The target is a RelE family toxin component of a toxin-antitoxin system from Nocardioidaceae.

Target sequence: MKTEPHISGSAQNDIAHALEWSFETFGAAAEARYAALVAAAIAHAAQGPDGLGFKKRAELPGDVLSWHLSQSIMHSAGGRVRKPRHVLICRWVGDQLQVARLLHEVQDPALNFDPTTDWA

Starting nanobody, numbered sequentially along the chain: QVQLQESGGGSVQAGGSLTLSCAASGYLAILFSKGWFRQAPGKENEGVAAISGLTGRTTYADSVKGRFTISRDNAKDTVYLRMNSLKPEDTAIYYCASGFALSLDSGSYDYWGQGTQVTVSS

Here is the predicted structure of the unmutated complex.
Amino acid sequence: MKTEPHISGSAQNDIAHALEWSFETFGAAAEARYAALVAAAIAHAAQGPDGLGFKKRAELPGDVLSWHLSQSIMHSAGGRVRKPRHVLICRWVGDQLQVARLLHEVQDPALNFDPTTDWA
Amino acid sequence: QVQLQESGGGSVQAGGSLTLSCAASGYLAILFSKGWFRQAPGKENEGVAAISGLTGRTTYADSVKGRFTISRDNAKDTVYLRMNSLKPEDTAIYYCASGFALSLDSGSYDYWGQGTQVTVSS
């Protein structure tokens, strides 16, 4: 059994806000597809630190990586999400993927990520 | 790969209360919506209540509104169904289910528990 990813409180809040927006904008079916995509993206990224969807975020403290949800569209069950706009903010601690945030792609992580609190 | 275990079923007299629990485990289970369904002998499976994964939004069947309350404890990944003012027609096997959609439609759910019996006598 592979080590299950850690999804921080901040990341859970981000995911909840993105799902609420999908529901309000496009309805329950779209919300369900986006939830499936988020889960698929976390699982896809968690396959290993060499995943091609990772980008190094050298401007952030630590060994921070990002993973755009568009990298995992073909990995989600059910209907496909069209043009996902969110990015996971991640790191590896040993063999565990940790997710600190799910940010919209236009958000600057330097302004929207707090490395002292967002990993918990 | 989500596993669900119901508990809390039993027998009560009409007007009584029970609380069912559904402990979830498995890969990324906390992201999934959960629903309670029930099936009485000779009847179709019926959605009772559901709660959205991380948003906490809820929905209820008309037959249980005002009597049943679904809630969740994300730290334990456990969902509860508090059933008040129970009636004999609430007698059924109650199932916990998990999927991405917030729905009372059983077809929207991918993972199912084994069920727990609730019996309400006059």
């Amino acid at each position: 059994m592979k080590t299950e990813p850690h999804i921080s409180g901040s990341a859970q809040n981000d995911i909840a806000h993105a799902l609420e927006w999908s529901f309000e904008t496009f309805g329950a079916a779209a919300e369900a597809r986006y939830a499936a995509l988020v889960a698929a993206a976390i699982a896809h990224a968690a396959q290993g630190p060499d995943g091609l969807g990772f980008k190094k975020r050298a401007e952030l403290p630590g060994d921070v990586l990002s993973w755009h949800l568009s990298q995992s569209i073909m990995h989600s069950a059910g209907g496909r999400v069209r043009k996902p706009r969110h990015v996971l903010i991640c790191r590896w601690v040993g063999d565990q993927l940790q997710v600190a945030r799910l940010l919209h792609e236009v958000q600057d992580p330097a302004l929207n990520f707090d490395p002292t609190t967002d990993w918990a | 790969q989500v596993q669900l275990q119901e508990s809390g079923g039993g027998s009560v007299q009409a007007g009584g209360s029970l609380t069912l629990s559904c402990a979830a485990s498995g890969y990324l289970a906390i992201l999934f919506s959960k629903g309670w369904f029930r099936q009485a002998p000779g009847k179709e499976n019926e959605g009772v209540a559901a709660i959205s994964g991380l948003t906490g939004r809820t929905t209820y069947a008309d037959s249980v509104k005002g009597r049943f309350t679904i809630s969740r404890d994300n730290a334990k990944d456990t969902v509860y169904l508090r059933m008040n003012s129970l009636k004999p027609e609430d007698t059924a096997i109650y199932y916990c289910a998990s999927g991405f959609a917030l729905s009372l439609d059983s077809g929207s759910y991918d993972y199912w528990g084994q069920g727990t019996q609730v019996t309400v006598s006059s």

All structures and outcomes here were computed, and none has been tested experimentally.

Round 1 changed the nanobody's arginine 57 to tyrosine in CDR2 and phenylalanine 100 to histidine in CDR3. The variant was predicted to bind far more weakly, and it could not be placed reliably on the target. Arg57 had formed salt bridges with the target's Glu20 and Glu31 and rested against Phe23, while Phe100 had covered the target's helical Ala32, Ala35, Ala36 and Ala39. Losing the charge or making the ring more polar could each have hurt.

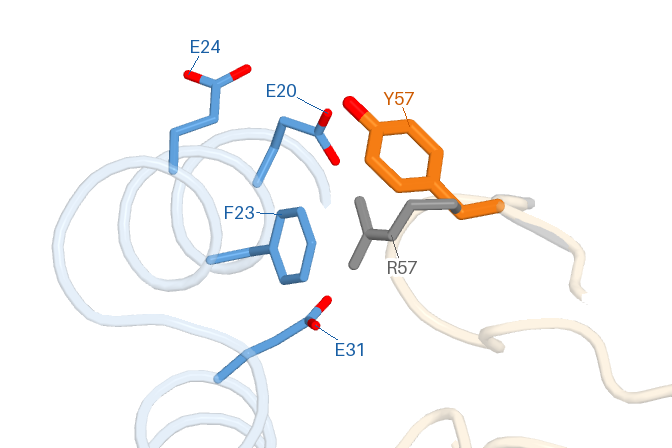
Arginine 57 to tyrosine, overlaid on the earlier pose near Glu20, Phe23, Glu24 and Glu31, with the old side chain gray, the new one orange and target residues blue. Throughout, dashed lines are the polar contacts of just the one model drawn; the discussion ignores those that don't recur across predictions.

Round 2 changed only arginine 57 to glutamine, which was expected to reduce affinity sharply. Again no reliable binding position emerged. Glutamine can donate hydrogen bonds but is neutral, so the target's glutamates probably need a positive partner here.

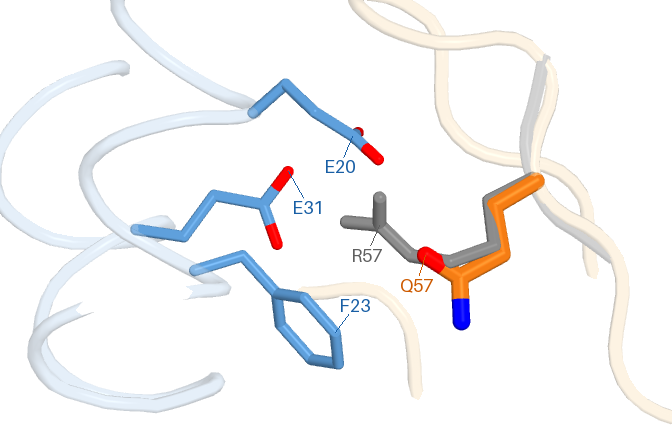
Arginine 57 to glutamine, overlaid on the earlier pose near the target's Glu20, Phe23 and Glu31.

In round 3, alanine 101 to glycine in CDR3 was predicted to tighten binding, and this became the working design. Both residues only grazed the target's Ala32, and the nanobody's Phe100 lost its contact with that alanine. The contacts do not explain the gain.

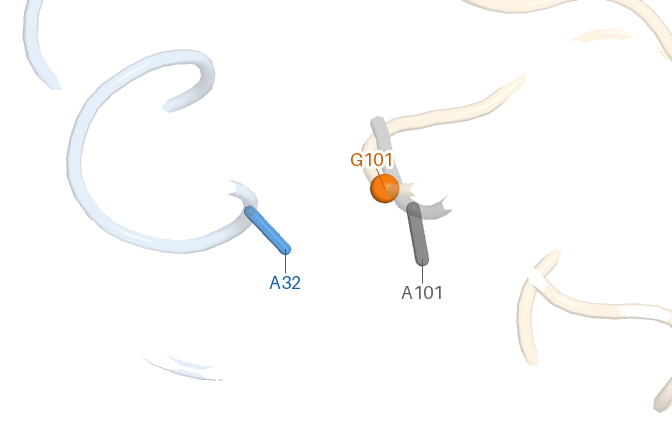
Alanine 101 to glycine beside the target's Ala32.

Round 4 combined leucine 28 to glutamine in CDR1 with leucine 54 to phenylalanine and arginine 57 to methionine in CDR2. Predicted binding was much weaker. Leu28 had made a backbone hydrogen bond to the target's Glu4 and packed against Pro5, Ile42 and Ala43, whereas Gln28 held no stable contact. The nanobody docked differently, with position 54 leaving the target's Gln12, Ile15 and Ala16 for Ile7, Ala39 and Ile42. Met57 gave up Phe23 and Glu31 and merely brushed the target's Lys2. Several anchors went at once, so none can be singled out.

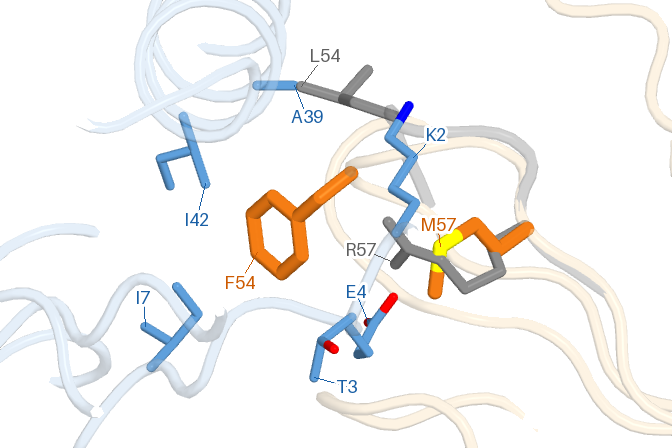
Leucine 54 to phenylalanine and arginine 57 to methionine, with the old binder overlaid on the new pose near the target's Lys2, Ile7, Ala39 and Ile42.

Round 5 tried leucine 28 to asparagine alone, and the expected affinity fell steeply. Asn28 kept the backbone hydrogen bond to the target's Glu4 and added a bond to the backbone of Ala39, but no longer packed against Pro5, Ile42 or Ala43. In this pose, the extra hydrogen bond apparently could not replace the nonpolar packing.

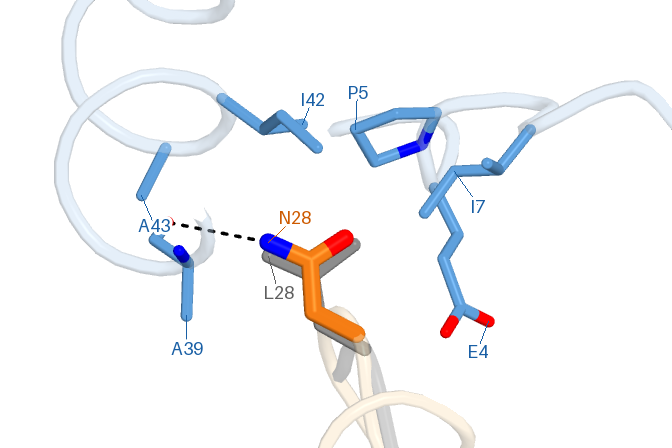
Leucine 28 to asparagine among the target's Glu4, Pro5, Ala39, Ile42 and Ala43.

Round 6 brought arginine 57 to tryptophan, phenylalanine 100 to leucine and glycine 101 to asparagine. This nanobody was predicted to bind far more weakly. With no trustworthy pose, its new contacts could not be read. Tryptophan cannot reproduce the salt bridge to the target's Glu31, and leucine offers the alanine patch no flat ring, though the lost charge might have been enough by itself.

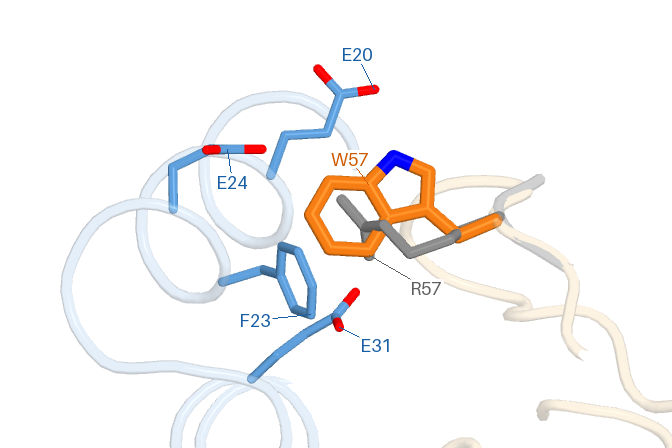
Arginine 57 to tryptophan, overlaid on the earlier pose near the target's Glu20, Phe23, Glu24 and Glu31.

Round 7 paired glycine 26 to lysine in CDR1 with arginine 57 to valine, a combination expected to reduce affinity greatly. Its placement on the target was also uncertain. Gly26 had only skimmed the target's Glu4, so the likelier cause was valine, which is short and uncharged where arginine had reached Phe23 and Glu31.

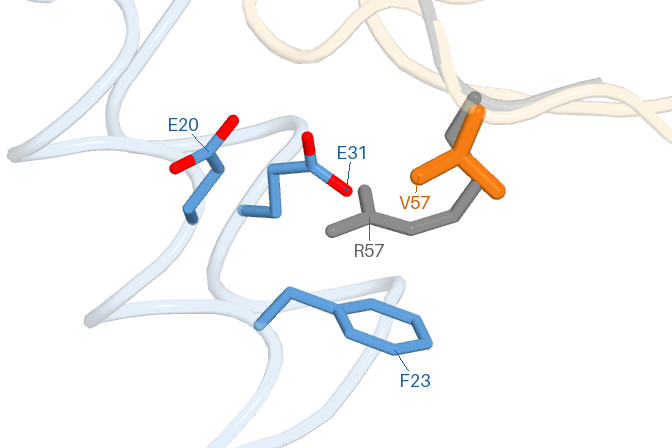
Arginine 57 to valine, overlaid on the earlier pose near the target's Glu20, Phe23 and Glu31.

In round 8, leucine 28 to glutamine came with threonine 55 to arginine in CDR2. Predicted affinity was about unchanged, and the working design stayed. Gln28 packed only against the target's Ala39, and Arg55 traded threonine's packing on Ala16, Leu19 and Glu20 for glancing contacts. The nanobody shifted, however, and its Tyr27 took over the backbone hydrogen bond to Glu4 and gained a bond to the backbone of Ala39. That rearrangement may have offset the losses.

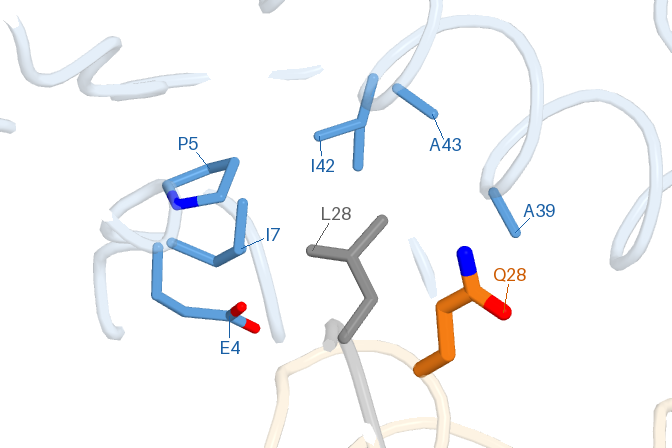
Leucine 28 to glutamine near the target's Glu4, Pro5, Ala39 and Ile42.

Round 9 changed lysine 34 to arginine in CDR1 and serine 52 to arginine in CDR2. The pair was expected to enhance affinity and was carried forward. Position 34 had no lasting target contact before or after. Ser52 had scarcely reached the target's Glu31, but Arg52 formed a salt bridge with it, and the nanobody's Arg57 switched to Glu20 and Glu24. Sharing the acidic patch between arginines plausibly helped, although neither mutation was tried alone.

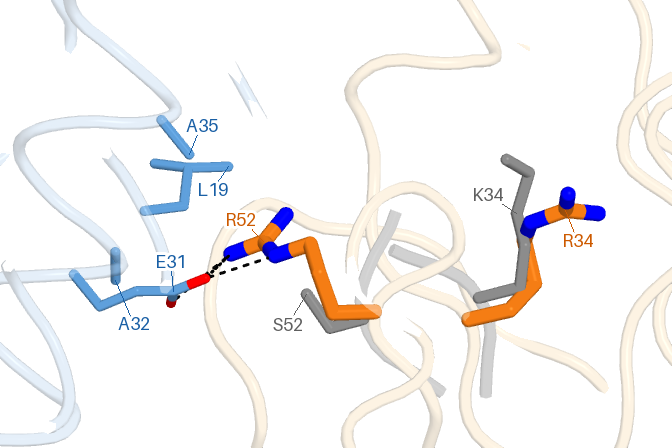
Serine 52 to arginine and lysine 34 to arginine, with the target's Leu19, Glu31, Ala32 and Ala35.

Round 10 made arginine 52 to lysine and leucine 54 to methionine. The prediction was for much weaker binding. Lys52 touched the target's Glu31 without a salt bridge, and the nanobody's Arg57 returned to Glu31, abandoning Glu20 and Glu24. Met54 kept leucine's contacts with Gln12 and Ile15 and added Ala16. That points toward position 52, where arginine's longer reach and broad guanidinium group may matter as well as its charge.

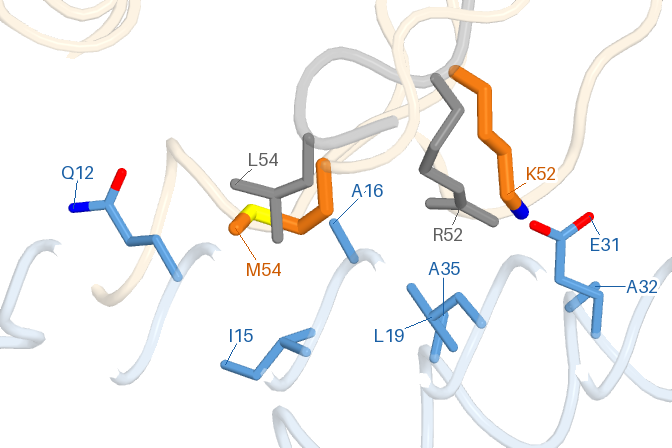
Leucine 54 to methionine and arginine 52 to lysine, near the target's Gln12, Ile15, Ala16 and Glu31.

With leucine 54 to alanine and glycine 101 to alanine, round 11 was predicted to bind more weakly. Ala54 touched the target's Ala16 but lost Gln12 and Ile15, probably because a methyl group is too small to cover them. Ala101 grazed Ala32, as glycine had. CDR1 also rearranged, costing Leu28 its bond to the target's Glu4. Since the second mutation undid round 3, both may have contributed.

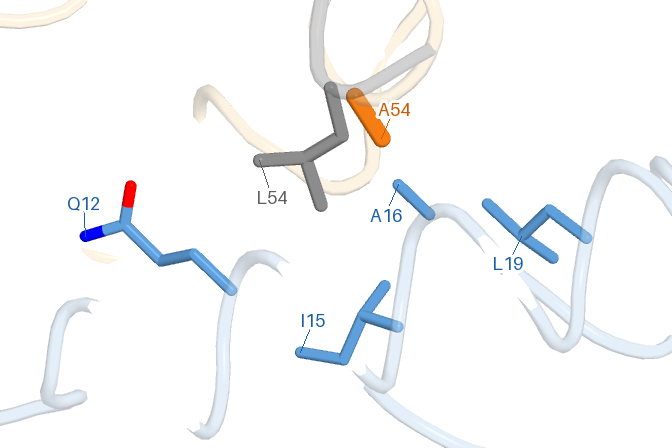
Leucine 54 to alanine near the target's Gln12, Ile15, Ala16 and Leu19.

Round 12 introduced alanine 29 to valine in CDR1, phenylalanine 100 to tyrosine and glycine 101 to glutamate. Together they were predicted to bind more tightly, giving a new working design. Tyr100 kept the target's Ala35, Ala36 and Ala39 and regained Ala32, while Glu101 packed against Ala28 and Ala32. Val29, like the alanine before it, stayed clear of the target. Wider coverage of the helix could have helped, but the mutations were not separated here.

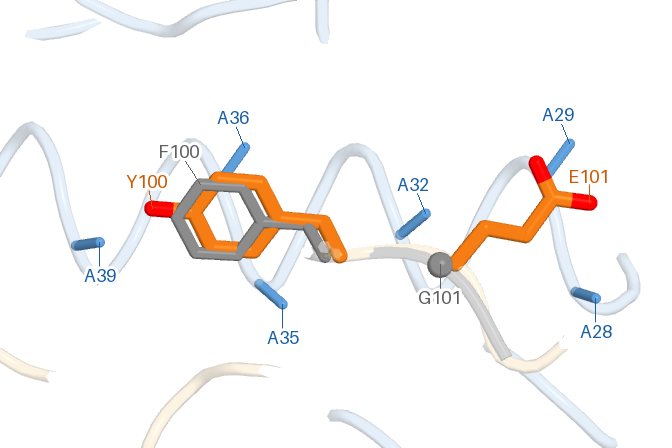
Phenylalanine 100 to tyrosine and glycine 101 to glutamate along the target's Ala28, Ala32, Ala35, Ala36 and Ala39.

Round 13 combined tyrosine 27 to glutamate in CDR1, arginine 52 to leucine and tyrosine 100 to histidine. A large drop in affinity was expected. Tyr27 had lain against the target's Glu4, Pro5 and Ala43, whereas Glu27 only brushed Glu4, whose like charge could repel it. Leu52 touched Glu31 but could not form a salt bridge, and the smaller His100 retained just Ala36. Any of these could have done damage.

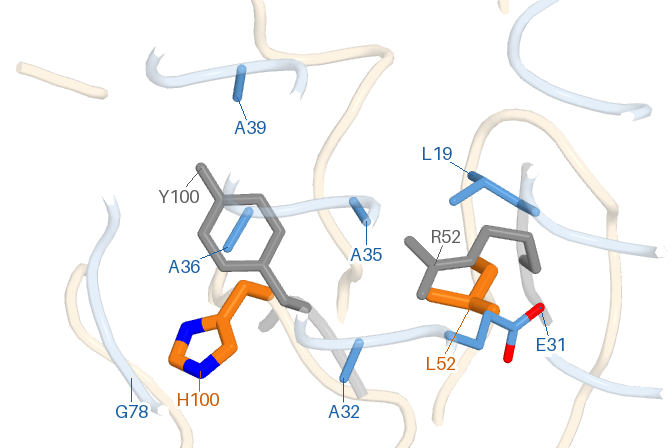
Tyrosine 100 to histidine and arginine 52 to leucine, near the target's Glu31, Ala32, Ala35 and Ala36.

In round 14, arginine 52 to threonine was the sole mutation, and it was predicted to bind far more weakly. Thr52 hardly reached the target's Glu31. The nanobody's Arg57 again left Glu20 and Glu24 for Glu31, as it had with lysine and leucine at 52. This suggests that Arg52 both makes its own salt bridge and frees Arg57 for the other glutamates.

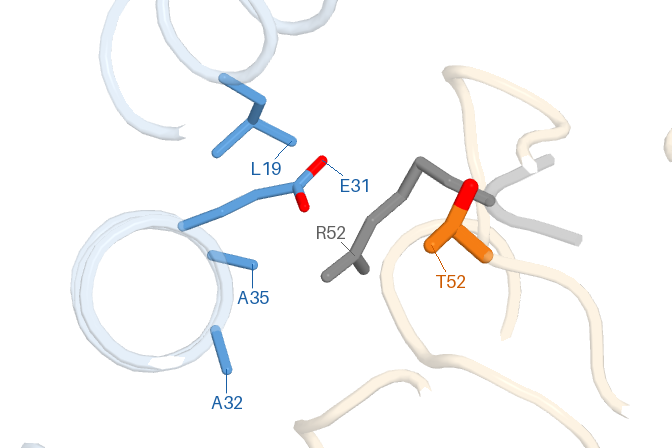
Arginine 52 to threonine near the target's Leu19, Glu31, Ala32 and Ala35.

Round 15 changed tyrosine 100 to phenylalanine and glutamate 101 to alanine, with no real effect on predicted affinity, so the working design was kept. Phe100 lost the target's Ala32, and Ala101 lost Ala28 and only grazed Ala32, while the nanobody's Leu28 and Leu31 regained Pro5 and Ile7 in a target loop. Neither the hydroxyl nor the glutamate appeared essential, and Val29 may therefore have contributed to round 12's gain.

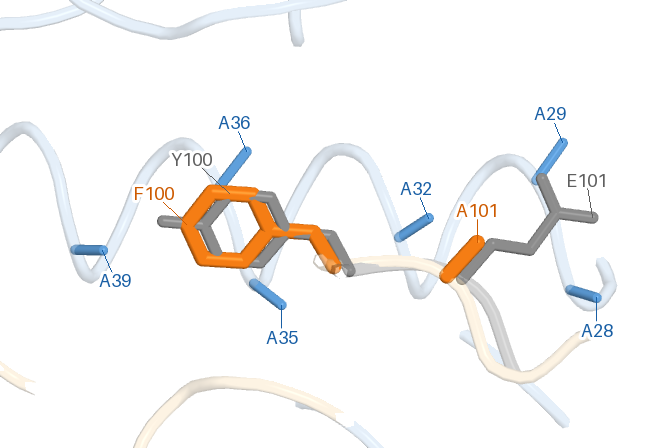
Tyrosine 100 to phenylalanine and glutamate 101 to alanine along the target's Ala28, Ala32, Ala35 and Ala36.

Round 16 made phenylalanine 32 to arginine in CDR1 and glycine 53 to methionine in CDR2. These were expected to enhance affinity and joined the working design. Neither position had a persistent target contact before or after, although the nanobody's Leu31 picked up the target's Ile7. An indirect effect on loop shape is possible, but the contacts leave the cause unclear.

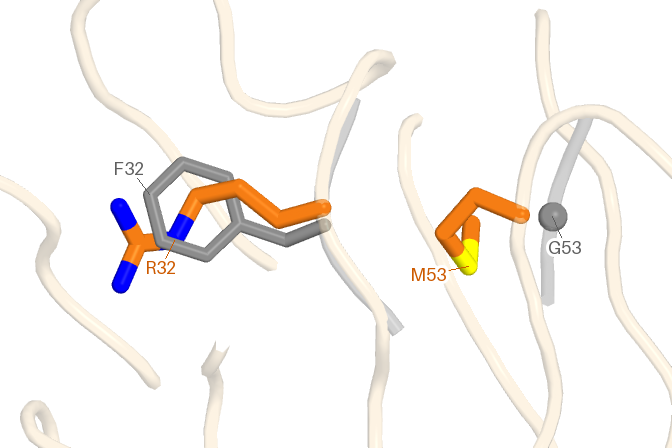
Phenylalanine 32 to arginine and glycine 53 to methionine, with no target residue close enough to draw.

Round 17 changed tyrosine 27 to serine and leucine 31 to glycine, both in CDR1. Binding was predicted to be far weaker. Ser27 kept none of tyrosine's contacts. Leu31 had packed against the target's Ile7, Ile15, Val38 and Ala39, whereas Gly31 merely skimmed Ala35, and the nanobody's Leu28 lost its hold as well. Its Ile30 moved onto Ile7 and Ile15, but that apparently could not make up for the missing hydrophobic bulk.

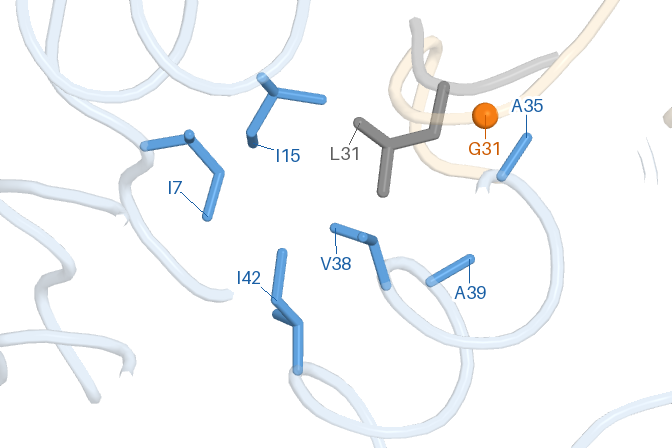
Leucine 31 to glycine among the target's Ile7, Ile15, Ala35, Val38 and Ala39.

The best design overall came from round 16. It had a confidently modelled interface and was predicted to bind far more tightly than the start, from which it differed by Val29, Arg32, Arg34, Arg52, Met53, Tyr100 and Glu101.

Final sequence: QVQLQESGGGSVQAGGSLTLSCAASGYLVILRSRGWFRQAPGKENEGVAAIRMLTGRTTYADSVKGRFTISRDNAKDTVYLRMNSLKPEDTAIYYCASGYELSLDSGSYDYWGQGTQVTVSS

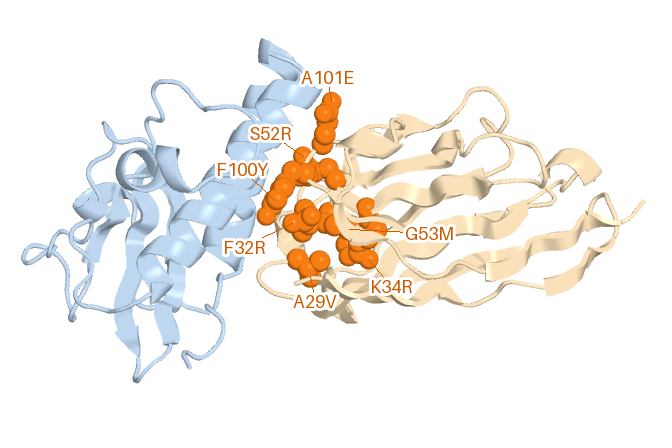
The final complex, with the target pale blue, the nanobody pale orange and the side chains that differ from the start as orange spheres.

For this target, the predictions favor arginine at nanobody positions 52 and 57, the first paired with the target's Glu31 and the second with Glu20 and Glu24 beside Phe23. Every variant that replaced either arginine fared much worse, even the one with lysine at 52.

They also favor substantial hydrophobic side chains alongside that charged patch. The nanobody's Tyr27, Leu28 and Leu31 cover the target's loop from Glu4 to Ile7 and the nearby helical Ile15, Val38, Ala39, Ile42 and Ala43, with Leu28 hydrogen bonding to Glu4 through the backbone. Leu54 suits the target's Gln12 and Ile15, and either tyrosine or phenylalanine at 100 suits its alanine-rich helix, while position 101 is more tolerant. The predictions argue against histidine at 100 and against small or polar residues at the other hydrophobic sites, although most such changes were tried in combination and Gln28 was tolerated alongside Arg55 in a shifted pose.